Scientist: We start with a 63-residue minibinder, and the target is a bacterial DUF192 domain-containing protein.

Target: MTKQIFGLWLTLLSIAACAAPAQLDFPQAQLQIAGSRIVVQLADTPELRERGLMFQQSADPGMLLLYPAPRMISLWMRNTDLSLDVAFIDEQWQIMSIKPLQPLDETPVSAPAAAIAALEMPRGWFAERQIKAGDKLQLLK

Starting binder: DIFEAGKNYAKNYFLAKFPGATLLDIYAWEEKDKDGEERTYFRLLLKTPDGKEFPVLAEDLAR

Predicted structure:
Amino acid sequence: MTKQIFGLWLTLLSIAACAAPAQLDFPQAQLQIAGSRIVVQLADTPELRERGLMFQQSADPGMLLLYPAPRMISLWMRNTDLSLDVAFIDEQWQIMSIKPLQPLDETPVSAPAAAIAALEMPRGWFAERQIKAGDKLQLLK
Amino acid sequence: DIFEAGKNYAKNYFLAKFPGATLLDIYAWEEKDKDGEERTYFRLLLKTPDGKEFPVLAEDLAR
């Protein structure tokens, strides 16, 4: 005379649903860099820039944060469990500096001067391609 | 909404500039420019007849 226990498992499944925020749809952008064309996610509005790569499972294909005018850019890795490098880009579309971004580290990482964009790529992406400060990019239509 | 007139102007301008394109989305916001002045910006997502999607970032130059 024994039955009954199968109902307990359904309660465990409902707890996992509280962690995921609404997904945002990022448009894509094409960049010309180091003689190659690449496609990345584009964050060109305040809402998209604030979300960034938060909650994404992969850094591929990367992300361009784009501003309408130059400003001091500071980035953090809150809710971003990815290993990234970031290139800060000036108004002439030259790379100013390339800095690492550590997974989940909320310490701000800043551009060295006013910038119009930040390009976030998987850790090592720039180094593998010999891309460094002073190199130029072009945002393609 | 307060951006509706500006959005309509931007839609008409860019749809004429890209014949055959369709508008997928348009978003407007205010943000400070390099001189600290509040400016209105629009982002349009357009689709060409061959299926390519691209963003256009525009500044409201009216007034």

How does it sit on the target?

Colleague: The model cannot place it with confidence. All structures and outcomes here come from computation, not experiment. Each round makes swaps in the binder and compares the result with the parent, the best design so far.

Scientist: The first round makes Tyr27Met and Glu31Trp in the first strand, where neither residue has a known contact. Is that predicted to hurt binding?

Colleague: Yes, it hurts predicted binding, so the start remains the parent. The variant has no reliable placement either, so contacts cannot explain why.

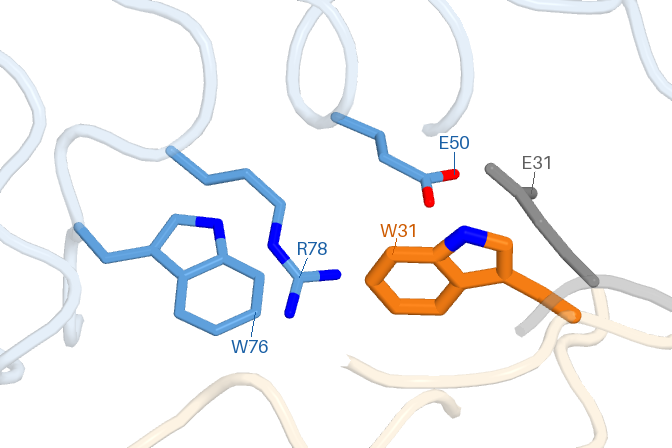
Glu31Trp near target Glu50, Trp76 and Arg78, with the old binder overlaid on the new pose, the old side chain gray, the new one orange and target residues blue. Dashes in these pictures mark polar contacts in a single prediction; the text counts only contacts that most of the models share.

Scientist: Would Lys32Arg and Asp33Glu, on that same unplaced strand, make modelled binding worse or better?

Colleague: Worse. Both swaps preserve charge, and the binder still finds no convincing position, leaving the cause unclear.

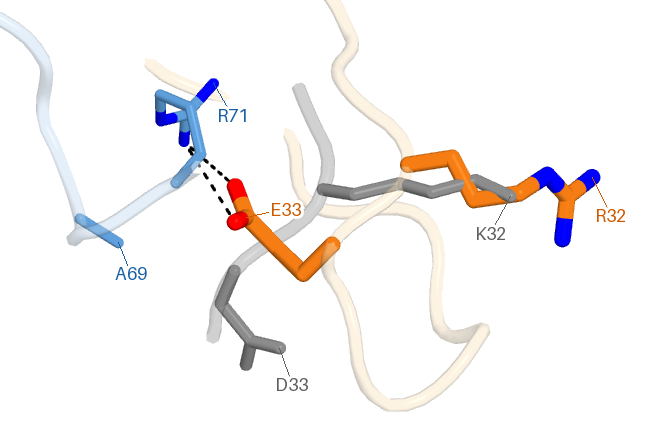
Lys32Arg and Asp33Glu with target Ala69 and Arg71.

Scientist: Take Trp29Phe in the first strand and Leu57Phe in the third, again without known contacts. How does that compare with the parent?

Colleague: It is predicted to outperform it by far, and becomes the new parent. The binder now docks confidently. Phe29 rests against target Pro46 and Pro68, and Phe57 against target Leu66, Tyr67 and Pro68. Flat aromatic rings stack well on prolines, which may explain the fit, though the swaps share the credit.

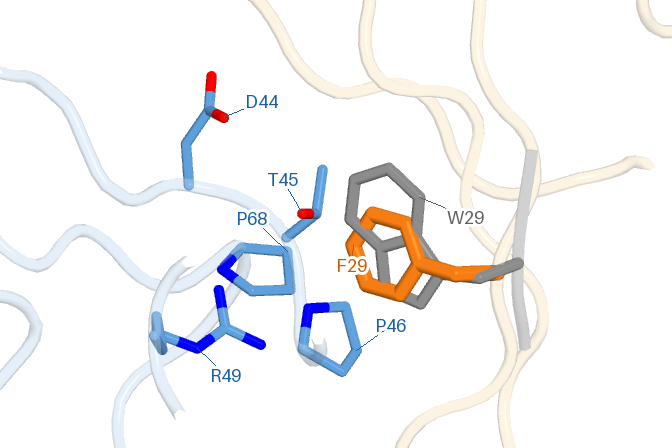
Trp29Phe with target Asp44, Thr45, Pro46, Arg49 and Pro68.

Scientist: Next come Phe29Tyr, at that proline contact, and Glu53Thr, where the third strand grazes target Gln28 and Ala29. Does the modelled complex tighten or loosen?

Colleague: It loosens greatly, and the docking becomes uncertain. Tyrosine's hydroxyl may be hard to accommodate beside the prolines, but Thr53 could also contribute.

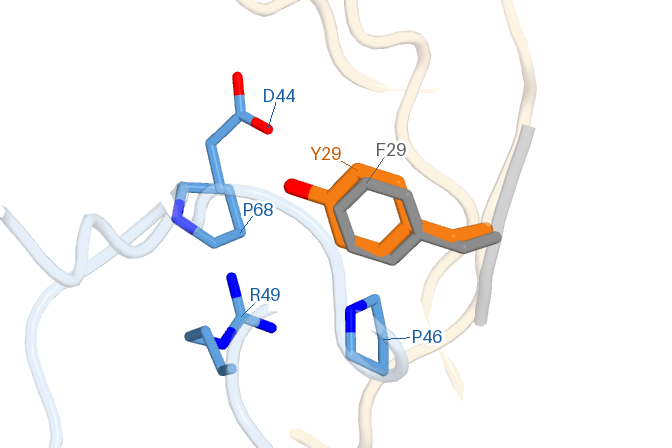
Phe29Tyr overlaid on the parent's pose, with target Pro46, Arg49 and Pro68.

Scientist: In the second strand, Tyr41 touches target Pro68, and Arg43 forms a salt bridge with target Asp44. Do Tyr41Thr and Arg43Tyr bring stronger predicted binding?

Colleague: No, predicted binding weakens sharply, with no dependable pose. Threonine probably covers the proline poorly, and tyrosine cannot replace arginine's positive charge.

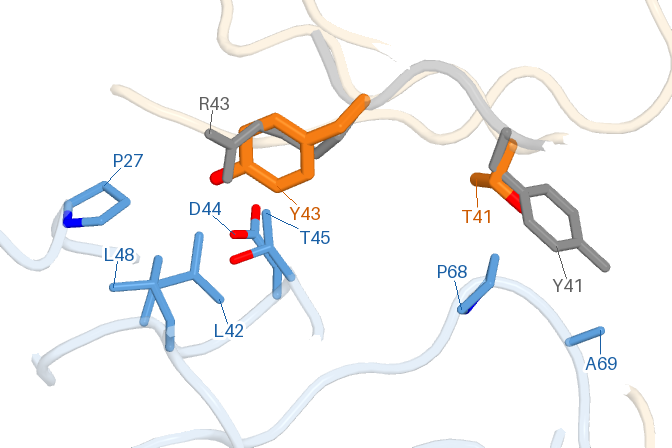
Tyr41Thr and Arg43Tyr overlaid on the parent's pose, with target Asp44, Pro68 and Ala69.

Scientist: Glu31 forms salt bridges with target Arg49 and Arg71, while Phe57 covers target Leu66, Tyr67 and Pro68. Do Glu31Asn and Phe57Leu hurt in the model?

Colleague: Yes, badly, and the binder loses its clear placement. Asparagine offers the arginines no countercharge, and returning to leucine removes a ring from the patch. Either could be responsible.

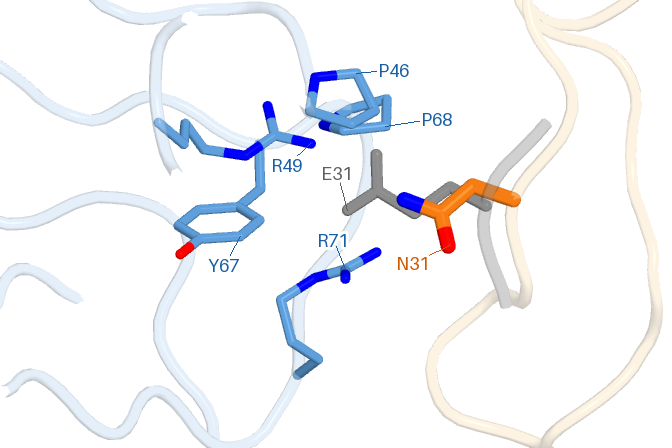
Glu31Asn overlaid on the parent's pose, with target Arg49, Pro68 and Arg71.

Scientist: Suppose we make Arg43Gly, at the bridge to target Asp44, and Phe54Leu, where the third strand leans on target Lys141. Worse or better?

Colleague: Much worse in the prediction, with no trustworthy docking. Glycine gives up the charge pair and tends to destabilize strands, while leucine may cover less of the lysine's hydrocarbon stem.

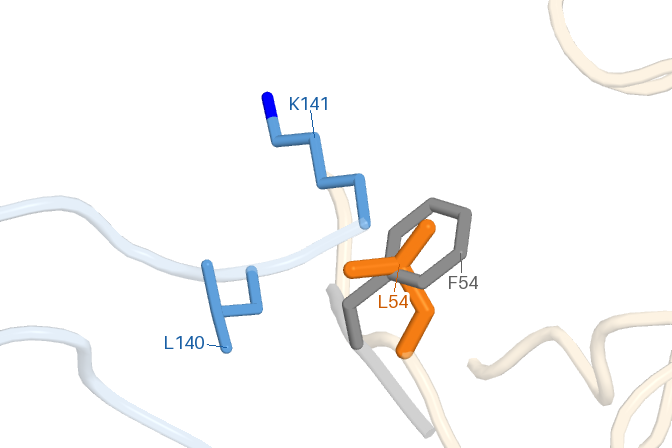
Phe54Leu overlaid on the parent's pose, with target Leu140 and Lys141.

Scientist: Glu31 pairs with the target's arginines, and Lys32 just brushes target Arg71. How do Glu31Arg and Lys32Asp compare with the parent?

Colleague: They are expected to fall far short, and the pose is unresolved. Arg31 would face like charges on target Arg49 and Arg71, and an acid one position along apparently cannot compensate.

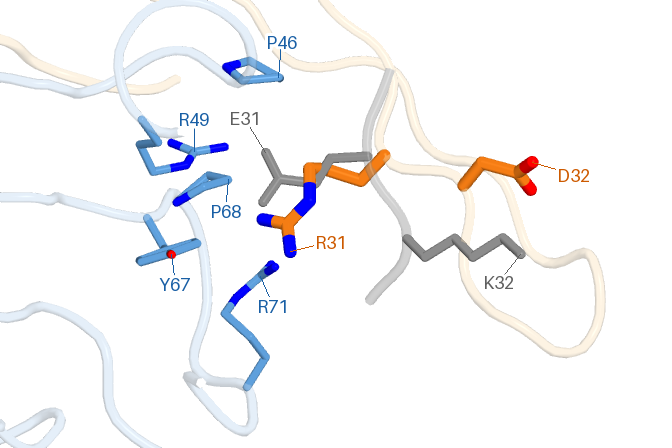
Glu31Arg and Lys32Asp overlaid on the parent's pose, with target Arg49 and Arg71.

Scientist: What about Glu31Lys, facing those arginines, with Tyr41Phe, against target Pro68? Is the computed complex tighter or looser?

Colleague: Far looser, with no settled arrangement. Charge repulsion is again a plausible cause, so we cannot tell whether Tyr41 needs its hydroxyl.

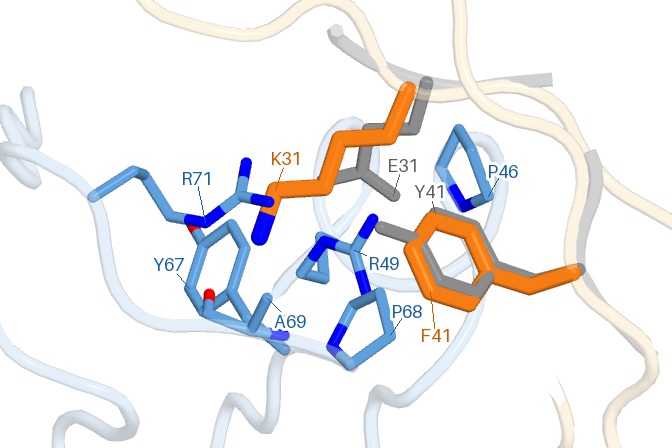
Glu31Lys and Tyr41Phe overlaid on the parent's pose, with target Arg49, Pro68 and Arg71.

Scientist: Arg43 pairs with target Asp44, and Lys52, in the third strand, lies against target Leu140 and Lys141. Do Arg43Ile and Lys52Ser strengthen predicted binding?

Colleague: No, it weakens greatly, and the model cannot place the binder. Isoleucine cannot form the salt bridge, and serine is probably too small to supply the packing that lysine did.

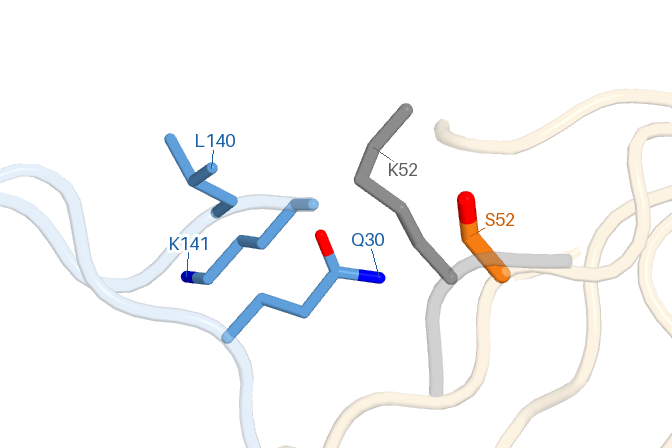
Lys52Ser overlaid on the parent's pose, with target Gln30, Leu140 and Lys141.

Scientist: Leu45, in the second strand, meets target Pro27, and Pro55, in the third, nestles against target Leu42 and Leu139. Do Leu45Ile and Pro55Phe hurt predicted binding?

Colleague: Yes, severely, and the docking turns unreliable. Both positions stay nonpolar, so shape may be the issue: phenylalanine is much bulkier than proline, and isoleucine branches closer to the backbone than leucine.

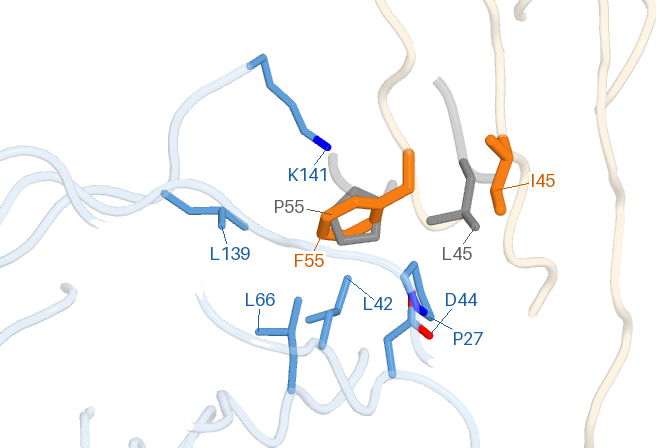
Leu45Ile and Pro55Phe with target Pro27, Leu42 and Leu139.

Scientist: Consider Glu31Asp, at the bridges to target Arg49 and Arg71, with Thr48Ser, where the second strand skims target Lys141. Would modelled binding be worse or better?

Colleague: Better, and both swaps enter the parent. Asp31 keeps the salt bridges and adds contact with target Pro68, while Ser48 still only skims Lys141. The shorter acid may fit more snugly, though its effect is not isolated.

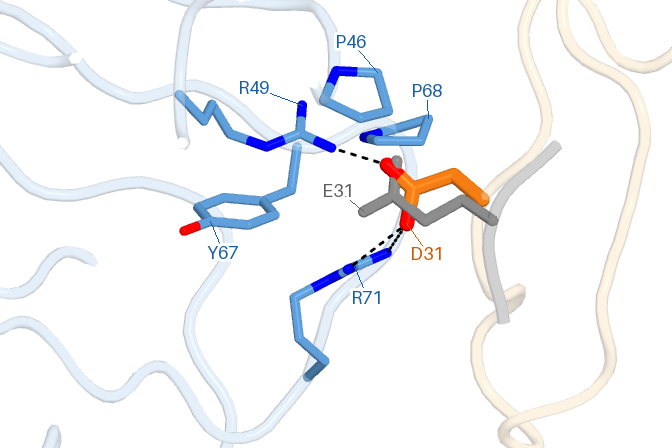
Glu31Asp with target Arg49, Pro68 and Arg71.

Scientist: Lys34, in a loop, lightly touches target Ala69 and Pro70. Lys52 contacts target Gln30, Leu140 and Lys141, close to the like charge of target Arg37. How do Lys34Arg and Lys52Ile compare?

Colleague: They are predicted to outperform the parent, and both are carried forward. Arg34 settles against Pro70 and forms a salt bridge with target Glu91. Ile52 keeps the packing without a positive charge near Arg37. The added attraction, the relieved repulsion or both could account for the gain.

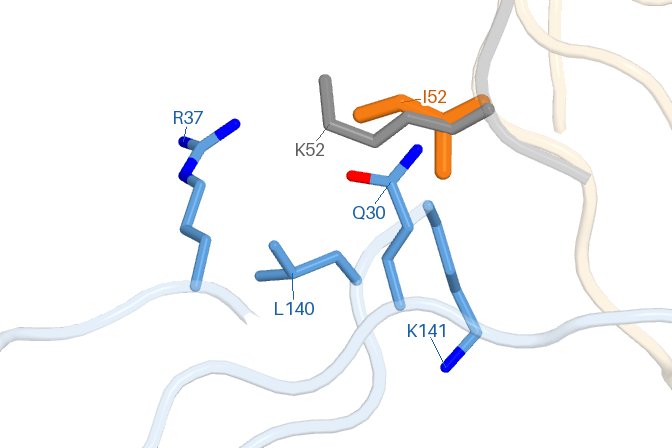
Lys52Ile with target Gln30, Arg37, Leu140 and Lys141.

Scientist: Now Ile52Val at that same site, with Phe57Met, where the ring touches target Asp44, Leu66, Tyr67 and Pro68. Does the modelled complex tighten or loosen?

Colleague: It loosens considerably. Val52 loses Leu140 and only grazes Gln30 and Lys141, while Met57 retains just Asp44. The binder's Phe29 also slips off target Pro68, although its Asp31 gains target Pro46. The replacements seem to fill their sites less well, and the effect reaches other positions.

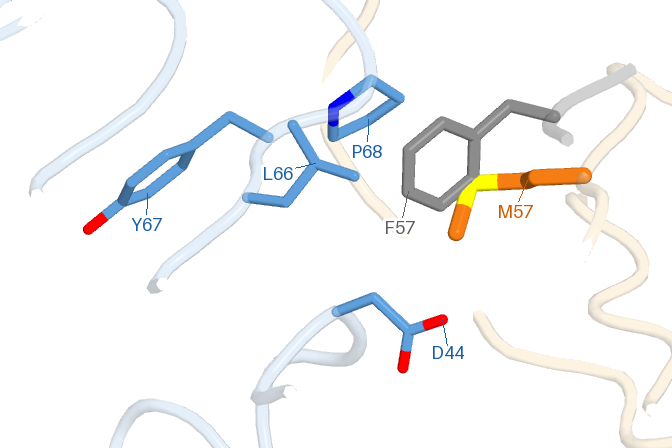
Phe57Met with target Asp44, Leu66, Tyr67 and Pro68.

Scientist: Pair Tyr41His, against target Pro68, with Ile52Val, against target Gln30, Leu140 and Lys141. Is stronger binding expected?

Colleague: No, much weaker, without a credible pose. Histidine's smaller, more polar ring may suit the proline less well, but valine's shorter reach could be enough to explain it.

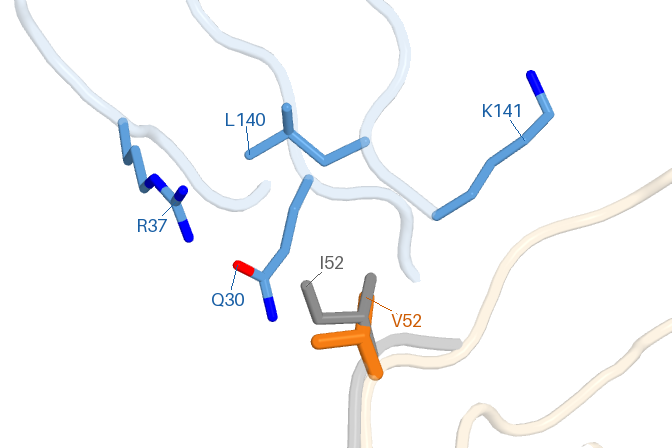
Ile52Val overlaid on the parent's pose, with target Gln30, Leu140 and Lys141.

Scientist: Phe29 sits on target Thr45, Pro46 and Pro68, and Arg43 still pairs with target Asp44. Do Phe29Lys and Arg43Tyr hurt?

Colleague: Yes, predicted binding suffers heavily, and the placement is doubtful. A flexible, charged chain is probably a poor substitute for a ring on prolines, and Asp44 loses its charge partner too.

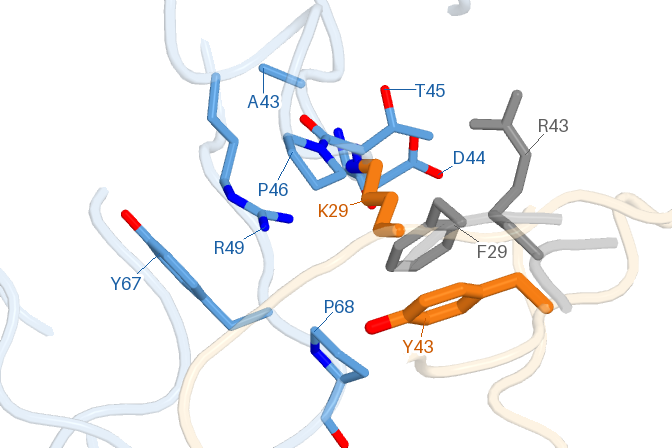
Phe29Lys and Arg43Tyr overlaid on the parent's pose, with target Asp44, Pro46 and Pro68.

Scientist: Asp31 bridges target Arg49 and Arg71 and touches target Pro68, while Glu53 grazes target Gln28 and Ala29. Would Asp31Met and Glu53Asp be worse or better?

Colleague: Far worse in the model, which finds no firm position. Methionine cannot balance the arginines' charge, which seems a likelier cause than shortening a peripheral acid.

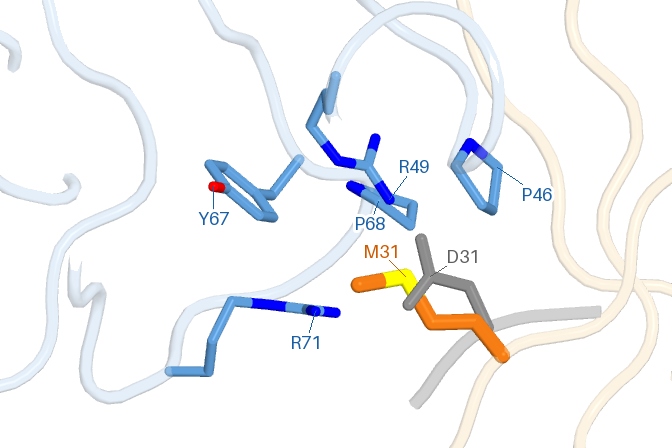
Asp31Met overlaid on the parent's pose, with target Arg49, Pro68 and Arg71.

Scientist: Lys32 makes a backbone hydrogen bond to target Arg71, and Arg43 bridges to target Asp44. How do Lys32Glu and Arg43Asn compare with the parent?

Colleague: They are predicted to underperform it by a wide margin, and the binder docks differently. Glu32 makes a backbone hydrogen bond to target Arg49 instead and touches target Pro68, while Asn43 only brushes target Glu50. Losing the Asp44 bridge may free the binder to shift, though the charge reversal at 32 could also contribute.

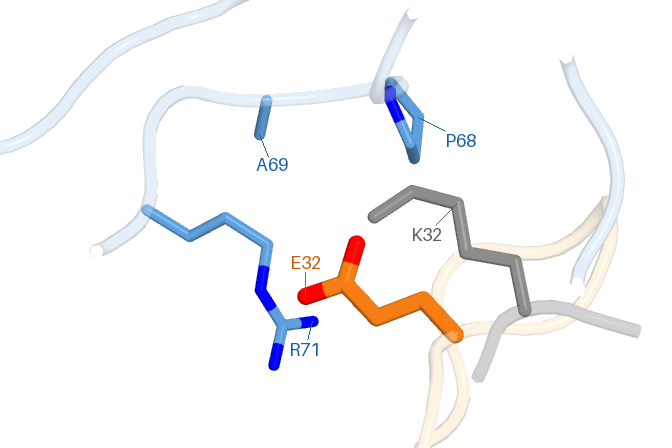
Lys32Glu with target Pro68, Ala69 and Arg71, with the parent overlaid on the new pose.

Scientist: Which design comes out best overall?

Colleague: The one carrying Trp29Phe, Glu31Asp, Lys34Arg, Thr48Ser, Lys52Ile and Leu57Phe. It docks confidently and is predicted to bind far better than the start.

Final binder: DIFEAGKNYAKNYFLAKFPGATLLDIYAFEDKDRDGEERTYFRLLLKSPDGIEFPVFAEDLAR

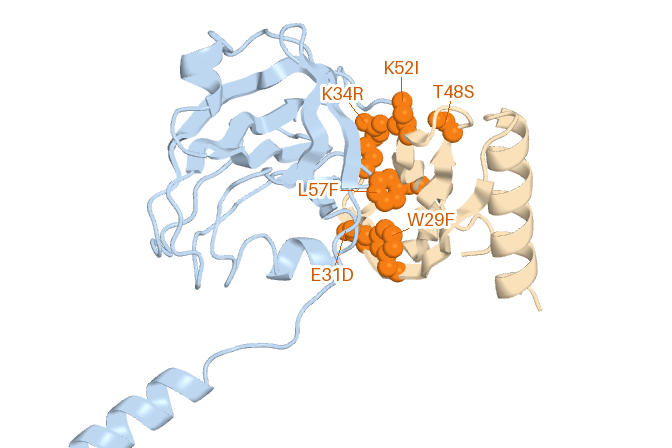
The whole final complex, with the target pale blue, the binder pale orange and side chains that differ from the start as orange spheres.

Scientist: So what does this target want from a binder?

Colleague: The predictions favor a sheet that presents aromatic rings around target Pro68. The binder's Phe29, Tyr41 and Phe57 all meet it, with Phe29 extending to target Thr45 and Pro46, and Phe57 to target Leu66 and Tyr67. Around them they favor complementary charges: an acid at binder position 31, aspartate in the best design, for target Arg49 and Arg71, Arg43 for target Asp44, and Arg34 for target Glu91.

Nonpolar side chains of the right shape complete the predicted interface. The binder's Leu45 meets target Pro27, its Pro55 meets target Leu42 and Leu139, and its Ile52 and Phe54 lie along target Lys141.

The predictions argue against a neutral or positive residue at binder position 31, removing the arginine at 43, replacing the rings at 29, 41 or 57, shrinking 52 or enlarging 55. Since the swaps always came in pairs, those are inferences from the pattern, and no single position's effect is established.